# Mutating a minibinder against VapC

The target was the archaeal tRNA(fMet)-specific endonuclease VapC.

Target sequence: MIESLDLLPAQSKVFIDTNIFLYDILGYTKFRTTCMAFLQKMEAHTYSAATSTQVLNEVIHKLILAEITKTYRLRNESDAMKLIKERPETISSLRQVWKSYAEIKEYPLVIYSIDEATLDMAADLSNRFGLLISDATHAAVMKAQGITNIATNDSDFERVNGIDIYKP

Starting minibinder: NEKLEKLRELFKKYKKDPSLKGEVESLEEEIKKDYVDEIELAVDEYFKENPDRELTPEEREKVFEEVVYDFFWDMRIEALIN

Folding the sequences together gives this model.
Amino acid sequence: MIESLDLLPAQSKVFIDTNIFLYDILGYTKFRTTCMAFLQKMEAHTYSAATSTQVLNEVIHKLILAEITKTYRLRNESDAMKLIKERPETISSLRQVWKSYAEIKEYPLVIYSIDEATLDMAADLSNRFGLLISDATHAAVMKAQGITNIATNDSDFERVNGIDIYKP
Amino acid sequence: NEKLEKLRELFKKYKKDPSLKGEVESLEEEIKKDYVDEIELAVDEYFKENPDRELTPEEREKVFEEVVYDFFWDMRIEALIN
């Protein structure tokens, strides 16, 4: 089932995917208002919200690339990756990524670690449903924790039985 | 508007194909020229909202470059996240 993110019922258990955080933090015009409103409701304890260390890893990765890209007026993330390789001290000068990471950790949000058993389940889901391993890991955490609702713009979760998608 | 949508699609391709750099740069320059009046207005508004920033020819040029870069930033974010 796919629904609009603003229709997620109060008191729902929900897994929050990487792109929801990024649309808010990076101010992506198309989705920032919807994602900001969702995260404000979450901060007000409207939902039983969860995510994973894999999601936060992905968020930090993209925020580093975004801040480098903007700071040095680069064209794309490939140029940012190249600059970091040539001048790794550019990461040490970043401020916004670490402020954003700290702010995510202040949310009333359960952050699940990824252990070997979860990765084994993710590999099985990846094979069964044709998911890349990062998405399959999110699905594995959800199944392990009895979470059926995901906040995401990624339609690939439609391939997993028992997942309800709330899109921005 | 038509050029903006073409650039959005081109940024998506450019993410995986560095050979498109020249085409991206050329289209950015065309769009910058088409929107120069709107960009200059945004620069003027910036200085109204930030009266503490020095209004010198050098500082105005820096703000102009910032406004131009920000004009295309949303497309870069779209390509980065997706």

No affinities were measured here: every structure and binding outcome is a computed prediction.

## Around the target's R73 and R75

The first design added L55D/E66D/R76Y to the starting binder, which served as the template, the best design so far. Binder L55 sat in a loop without steady target contact, while E66 and R76, both in helix 3, respectively grazed target R73 and hydrogen-bonded to the backbone of target R75. My read on the prediction: probably no real difference in affinity. D66 formed a salt bridge with target R73, Y76 lay against target R75, and binder E28 paired with that same arginine. These contacts brought no net benefit, and the template stayed.

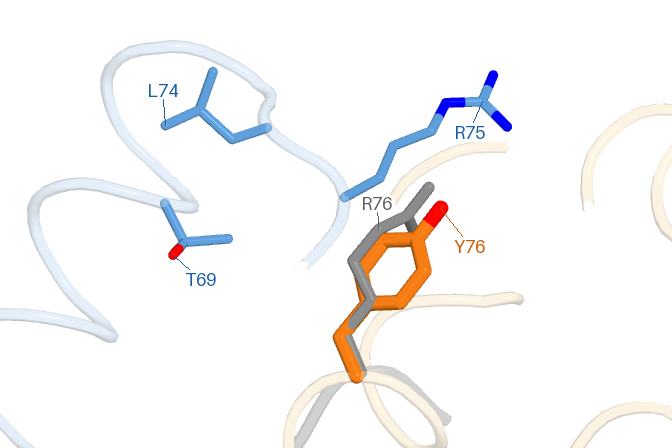
R76Y beside target T69, L74 and R75, with the old side chain in gray, the new one in orange and target residues in blue. Dashes in these pictures mark polar contacts in a single prediction; some don't hold up in repeat predictions, and the text doesn't count them.

## Helix 3 and its neighbors

Next came Y14V/E78Q/L80F. Binder Y14, in helix 1, rested on target R75, and E78 leaned on target Y28 and hydrogen-bonded to it. L80 nestled among target K62, L65, A66 and E77. Together, the mutations were predicted to be very detrimental to binding. V14 lost touch with the target, Q78 kept the glutamate's contacts, and F80 traded packing against target K62 for T69. The smaller residue at 14 or the bulkier one at 80 may have been responsible.

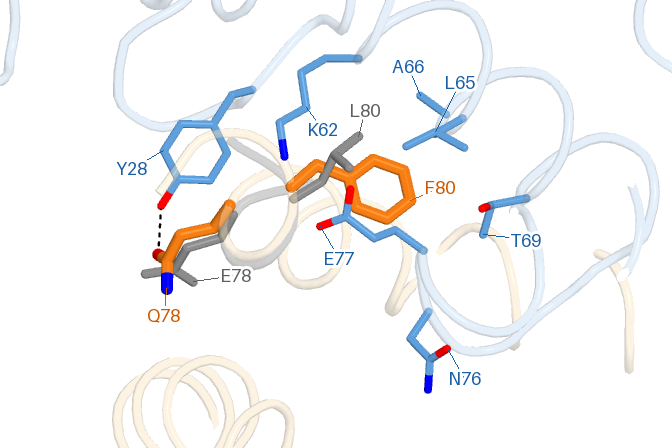
L80F and E78Q with target Y28, K62, L65, A66, T69 and E77.

F72E/E78I/N82Q replaced a binder phenylalanine with no steady target contact, the glutamate bonded to target Y28, and the terminal asparagine bonded to target Y23. In the model, this variant engaged the target far less strongly than the template did. It could not be placed reliably. Isoleucine cannot make the glutamate's hydrogen bond, and a charge at 72 might have unsettled the binder's own fold.

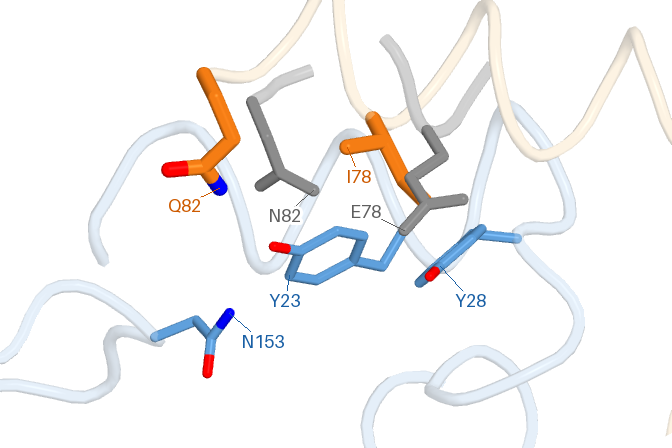
E78I and N82Q near target Y23, Y28 and N153.

E25R/Y69R/L80Q changed binder E25, which brushed target R75 from helix 2, along with the nestled L80 and Y69. That tyrosine lay against target K70 and R73 and hydrogen-bonded to the backbone of target T69 and L74. With these mutations, the binder was predicted to bind much less tightly. Its position on the target became uncertain. Plausibly, the new arginines were repelled by this positive patch, while glutamine suited the leucine's largely nonpolar site poorly.

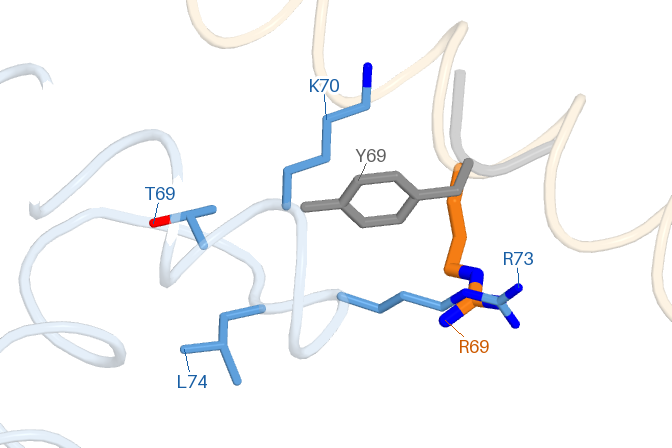
Y69R laid onto the template's pose, with target T69, K70, R73 and L74.

## The rim beside the arginines

In F11L/K62E/E66D, binder F11 had only skimmed target R75, binder K62 had no steady contact, and E66 had grazed target R73. My read on the model: probably a loss in affinity. L11 made no lasting contact, E62 just reached target R73, and D66 formed a salt bridge with it. Those contacts do not explain the loss.

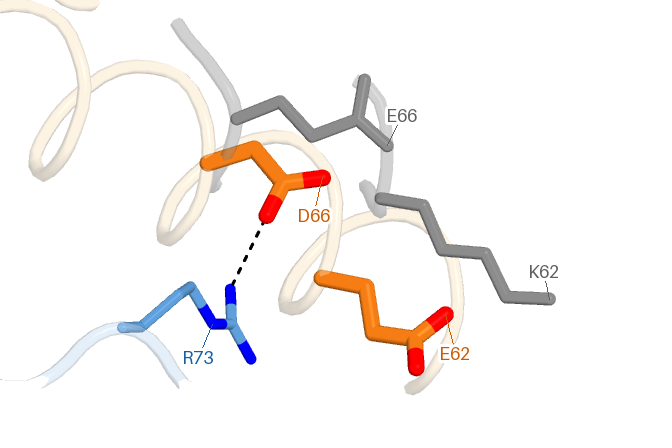
E66D and K62E beside target R73.

## Along the face of helix 3

Y14Q/E78K/L80Y altered the binder's tyrosine on target R75, its glutamate on target Y28 and its leucine against target L65 and A66. Applied to this binder, the set was predicted to be highly detrimental. No dependable binding geometry emerged. Losing a ring, reversing a charge and crowding the leucine's site were all possible causes.

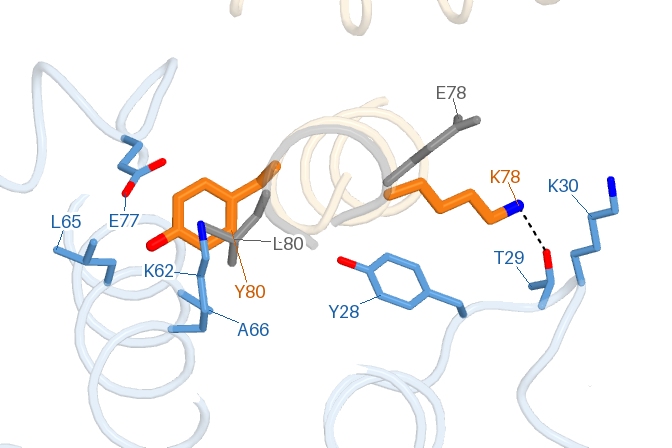
L80Y and E78K with target Y28, K30, K62, L65, A66 and E77.

Y69M/D74N/L80P again changed binder Y69, by target K70 and R73, and L80, by target L65 and A66. It also replaced D74, which touched target Y28 and hydrogen-bonded to both the side chain and backbone of target T29. The variant's computed binding was far weaker than the template's, and the model could not settle on a complex. Methionine lacks tyrosine's hydroxyl, asparagine drops the aspartate's charge, and proline may have distorted the end of the helix.

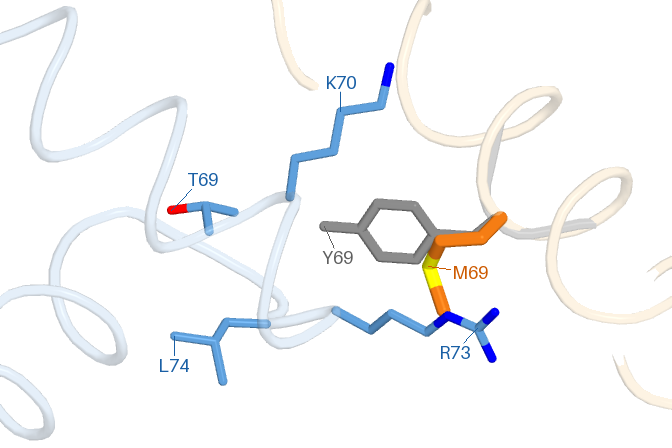
Y69M overlaid on the template's pose, with target T69, K70, R73 and L74.

E28N/R76H/E78K took binder E28, which had no steady contact in this template, R76, bonded to the backbone of target R75, and E78, bonded to target Y28. With this trio, the binder appeared in the prediction to bind much less tightly. Its placement was unreliable. E78K had now featured in two large losses, though always in company, so it remained only a suspect.

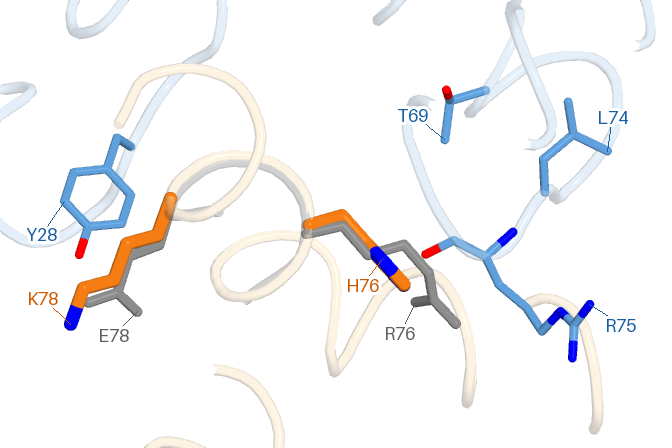
R76H and E78K near target Y28, T69, L74 and R75.

E25Y/E66Y/I77T swapped the binder glutamates that brushed target R75 and R73, plus the isoleucine lying against target L26 and Y28. My read on the calculation: probably a large loss in affinity. There was no trustworthy complex to inspect. Removing acids near the arginines and shrinking a hydrophobic contact could each have contributed.

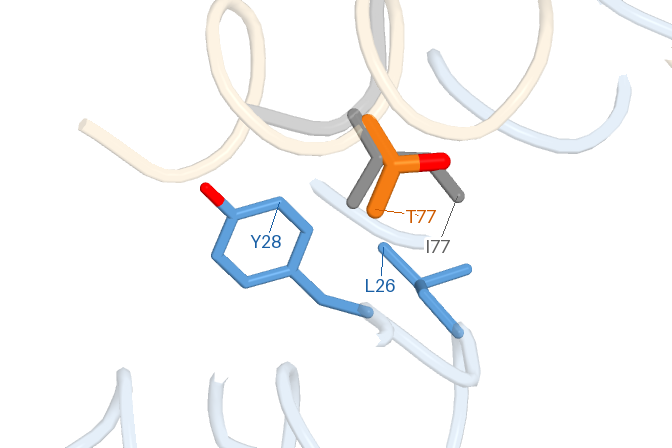
I77T beside target L26 and Y28.

## The loop carrying target R75

E66D/R76Y/A79E revisited binder E66, at the edge of target R73, and R76, on the backbone of target R75. Binder A79 had no steady contact. This combination was predicted to be beneficial for binding, and it became the template. D66 formed its salt bridge with target R73, while Y76 and binder E28 both met target R75, the glutamate through a salt bridge. Binder Y14 gained a hydrogen bond to target D79, although I81 lost contact with target N19.

Replacing a positive side chain with a ring probably made the binder more welcoming to target R75. Yet the first design shared E66D/R76Y and gained nothing, so adding A79E or leaving out L55D mattered too. With E79 only grazing target E77, the contacts do not say which.

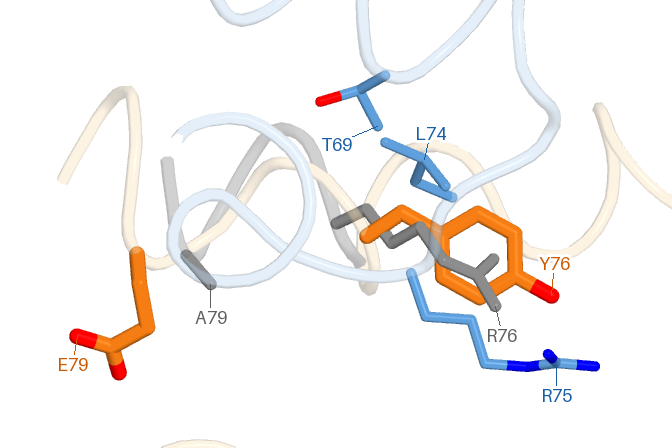
R76Y and A79E with target T69, L74 and R75.

E28L alone changed the helix 2 glutamate that now lay against target R75 and paired with its charge. The modelled variant engaged the target far less strongly than the template did, with no convincing placement. Leucine could offer packing but no negative charge, which suggests the salt bridge had become important.

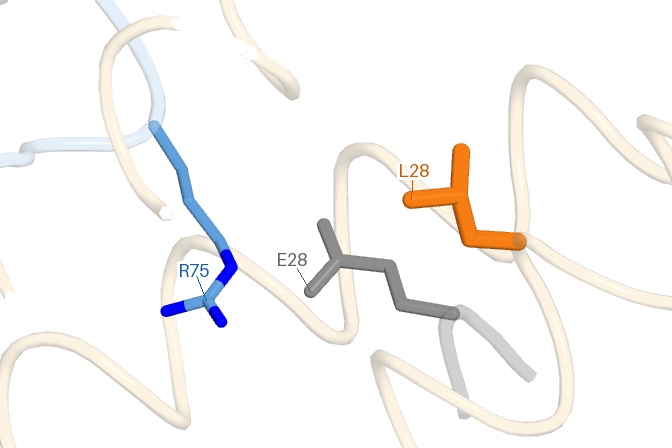
E28L laid onto the template's pose beside target R75.

## The patch around target L26 and Y28

I77T returned on its own, replacing the binder isoleucine that rested on target L26 and Y28. With it, the binder was predicted to bind less tightly. T77 scarcely reached either residue. Elsewhere, binder Y14 shifted from target R75 to N76, and binder N82 lost a hydrogen bond to target Y28. Threonine is branched like isoleucine but smaller and more polar, so it probably covered this greasy patch poorly.

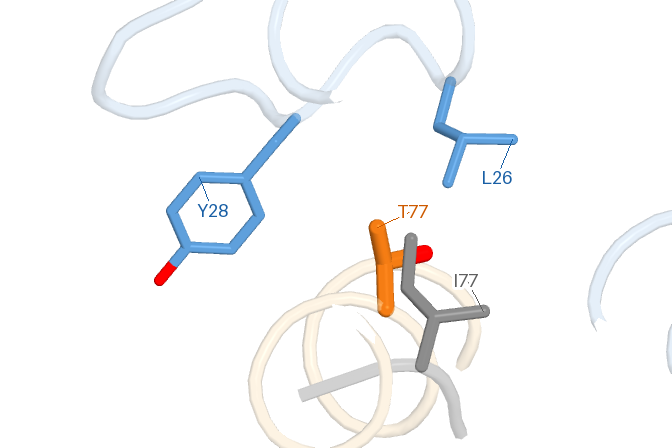
I77T next to target L26 and Y28.

Y14H/K15Y/I81W changed binder Y14, which touched target R75 and bonded to target D79, and K15, which skimmed target N76 and S78. It also enlarged I81, seated among target L22, Y23, L26 and Y28. My read on this prediction: probably a steep loss in affinity. H14 bonded to target N76 instead, Y15 rested on target S78, and W81 no longer reached target L22. Binder I77 and L80 also lost some packing, so the tryptophan may have been too large to let the helix seat, though the helix 1 mutations could share the blame.

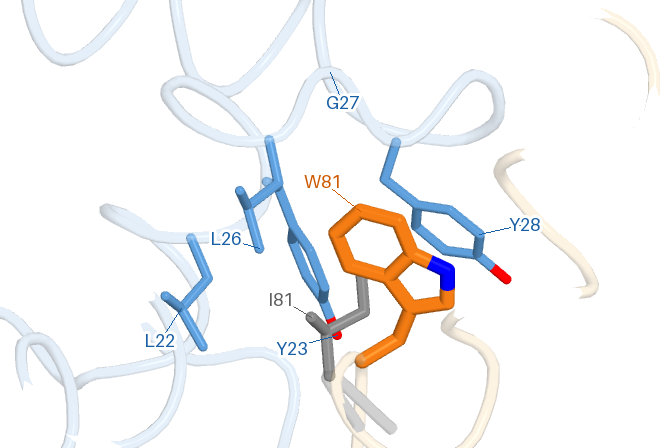
I81W among target L22, Y23, L26, G27 and Y28.

## Helix 1 and the periphery

F11L, this time by itself, replaced the binder phenylalanine that skimmed target R75. It was predicted to be beneficial for binding and was carried into the template. L11 settled against target R75, although binder E25 lost a salt bridge to that residue. In the earlier design that included F11L, the leucine had made no steady contact. Its value may therefore have depended on binder Y76 and E28 holding the arginine within reach.

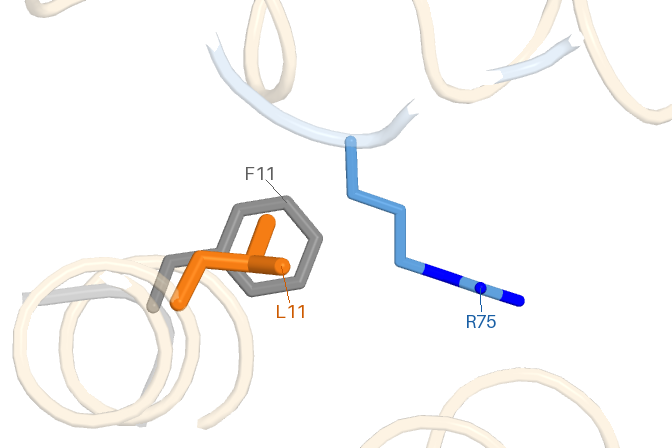
F11L beside target R75.

D37E/E54P/E79Q changed binder D37 in helix 2 and E54 in a loop, neither in steady contact, and E79, which grazed target E77. The variant was computed to engage the target about as strongly as the template, which was kept. E37 and P54 stayed clear of the target, and Q79 grazed it much as the glutamate had. This hinted that a charge at binder position 79 was dispensable.

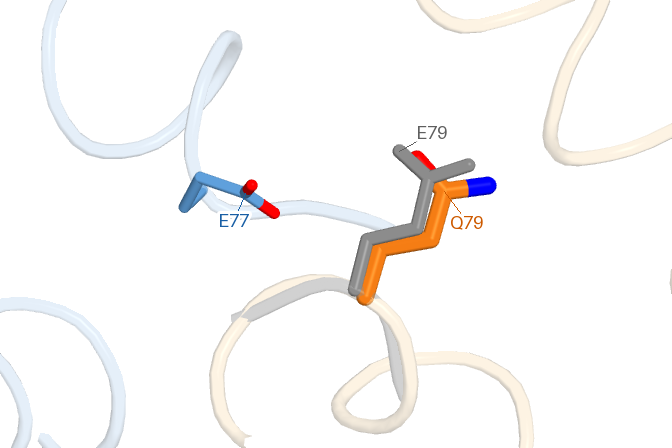
E79Q near target E77.

## Facing target R75 and R73

Y76L replaced only the binder tyrosine lying against target R75. With leucine there, the binder appeared in the model to bind far less tightly, and its position could no longer be trusted. Tyrosine and the original arginine both have long reach and a flat, polar end, and both had supported a complex. Leucine probably lacked the length and shape to engage this target loop.

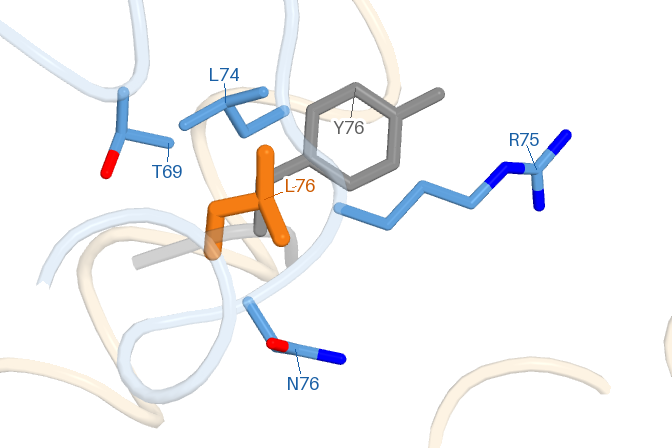
Y76L with target T69, L74, R75 and N76.

R53K/E59N/K62E changed binder R53 in the loop and E59 in helix 3, neither in steady contact, and binder K62, whose positive charge now sat close to target R73. My read on the model: probably a gain in affinity, and the design became the template. K53 and N59 made no lasting contacts, while E62 lightly touched target R73. Relief of charge repulsion is a plausible reason. However, K62E was never tested alone, and it had been part of a predicted loss on the starting template, where that repulsion was not seen.

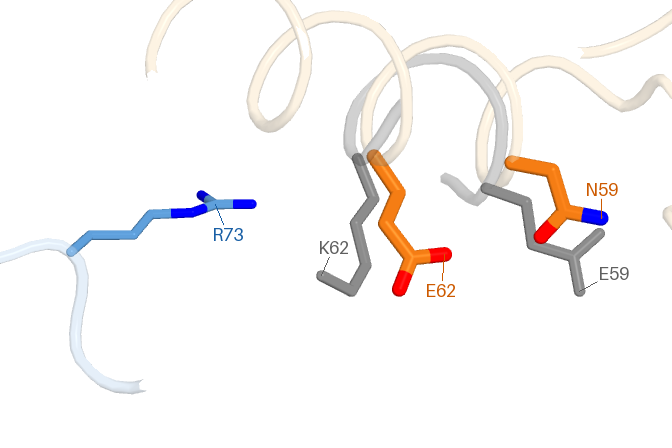
K62E and E59N with target R73.

## What this target wants

That last design was the best overall. It carried F11L/R53K/E59N/K62E/E66D/R76Y/A79E and was predicted to bind far better than the starting binder, with a confidently modelled interface.

Final minibinder: NEKLEKLRELLKKYKKDPSLKGEVESLEEEIKKDYVDEIELAVDEYFKENPDKELTPENREEVFEDVVYDFFWDMYIEELIN

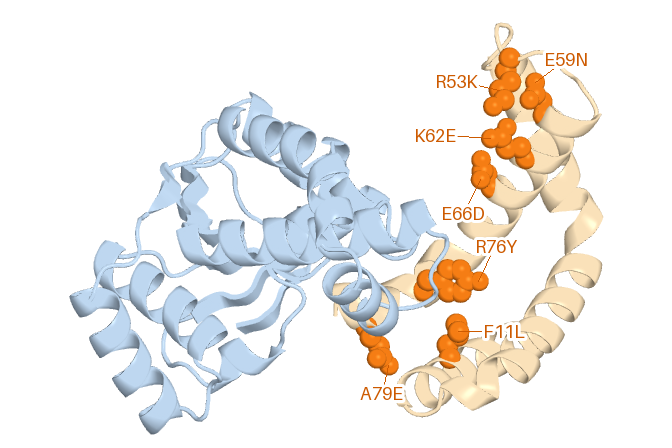
The final complex, with the target in pale blue, the binder in pale orange and side chains that differ from the start as orange spheres.

The predictions favored surrounding target R75 with binder L11, Y14, V24 and Y76, and pairing its charge with binder E28. Single mutations supported an acid at 28, tyrosine over leucine at 76 and, in that setting, leucine over phenylalanine at 11. Acids also suited the neighboring positive patch, where binder E65 and D66 paired with target R73, and binder D70 with target K70.

The rest of helix 3 was best left intact. Binder Y69 and W73 laid aromatic rings against the target helix around T69 and K70, while binder D74 and N82 hydrogen-bonded to target T29 and Y23. Binder I77, L80 and I81 supplied medium-sized aliphatic side chains for the surface formed by target L22, Y23, L26, Y28, L65 and A66.

The predictions argued against a small polar residue at binder position 77, and against leucine at 28 or 76. Less certainly, because these mutations came in groups, they disfavored bulky rings at 80 and 81, replacing Y14, Y69 or E78, and adding positive charge opposite the target's arginines.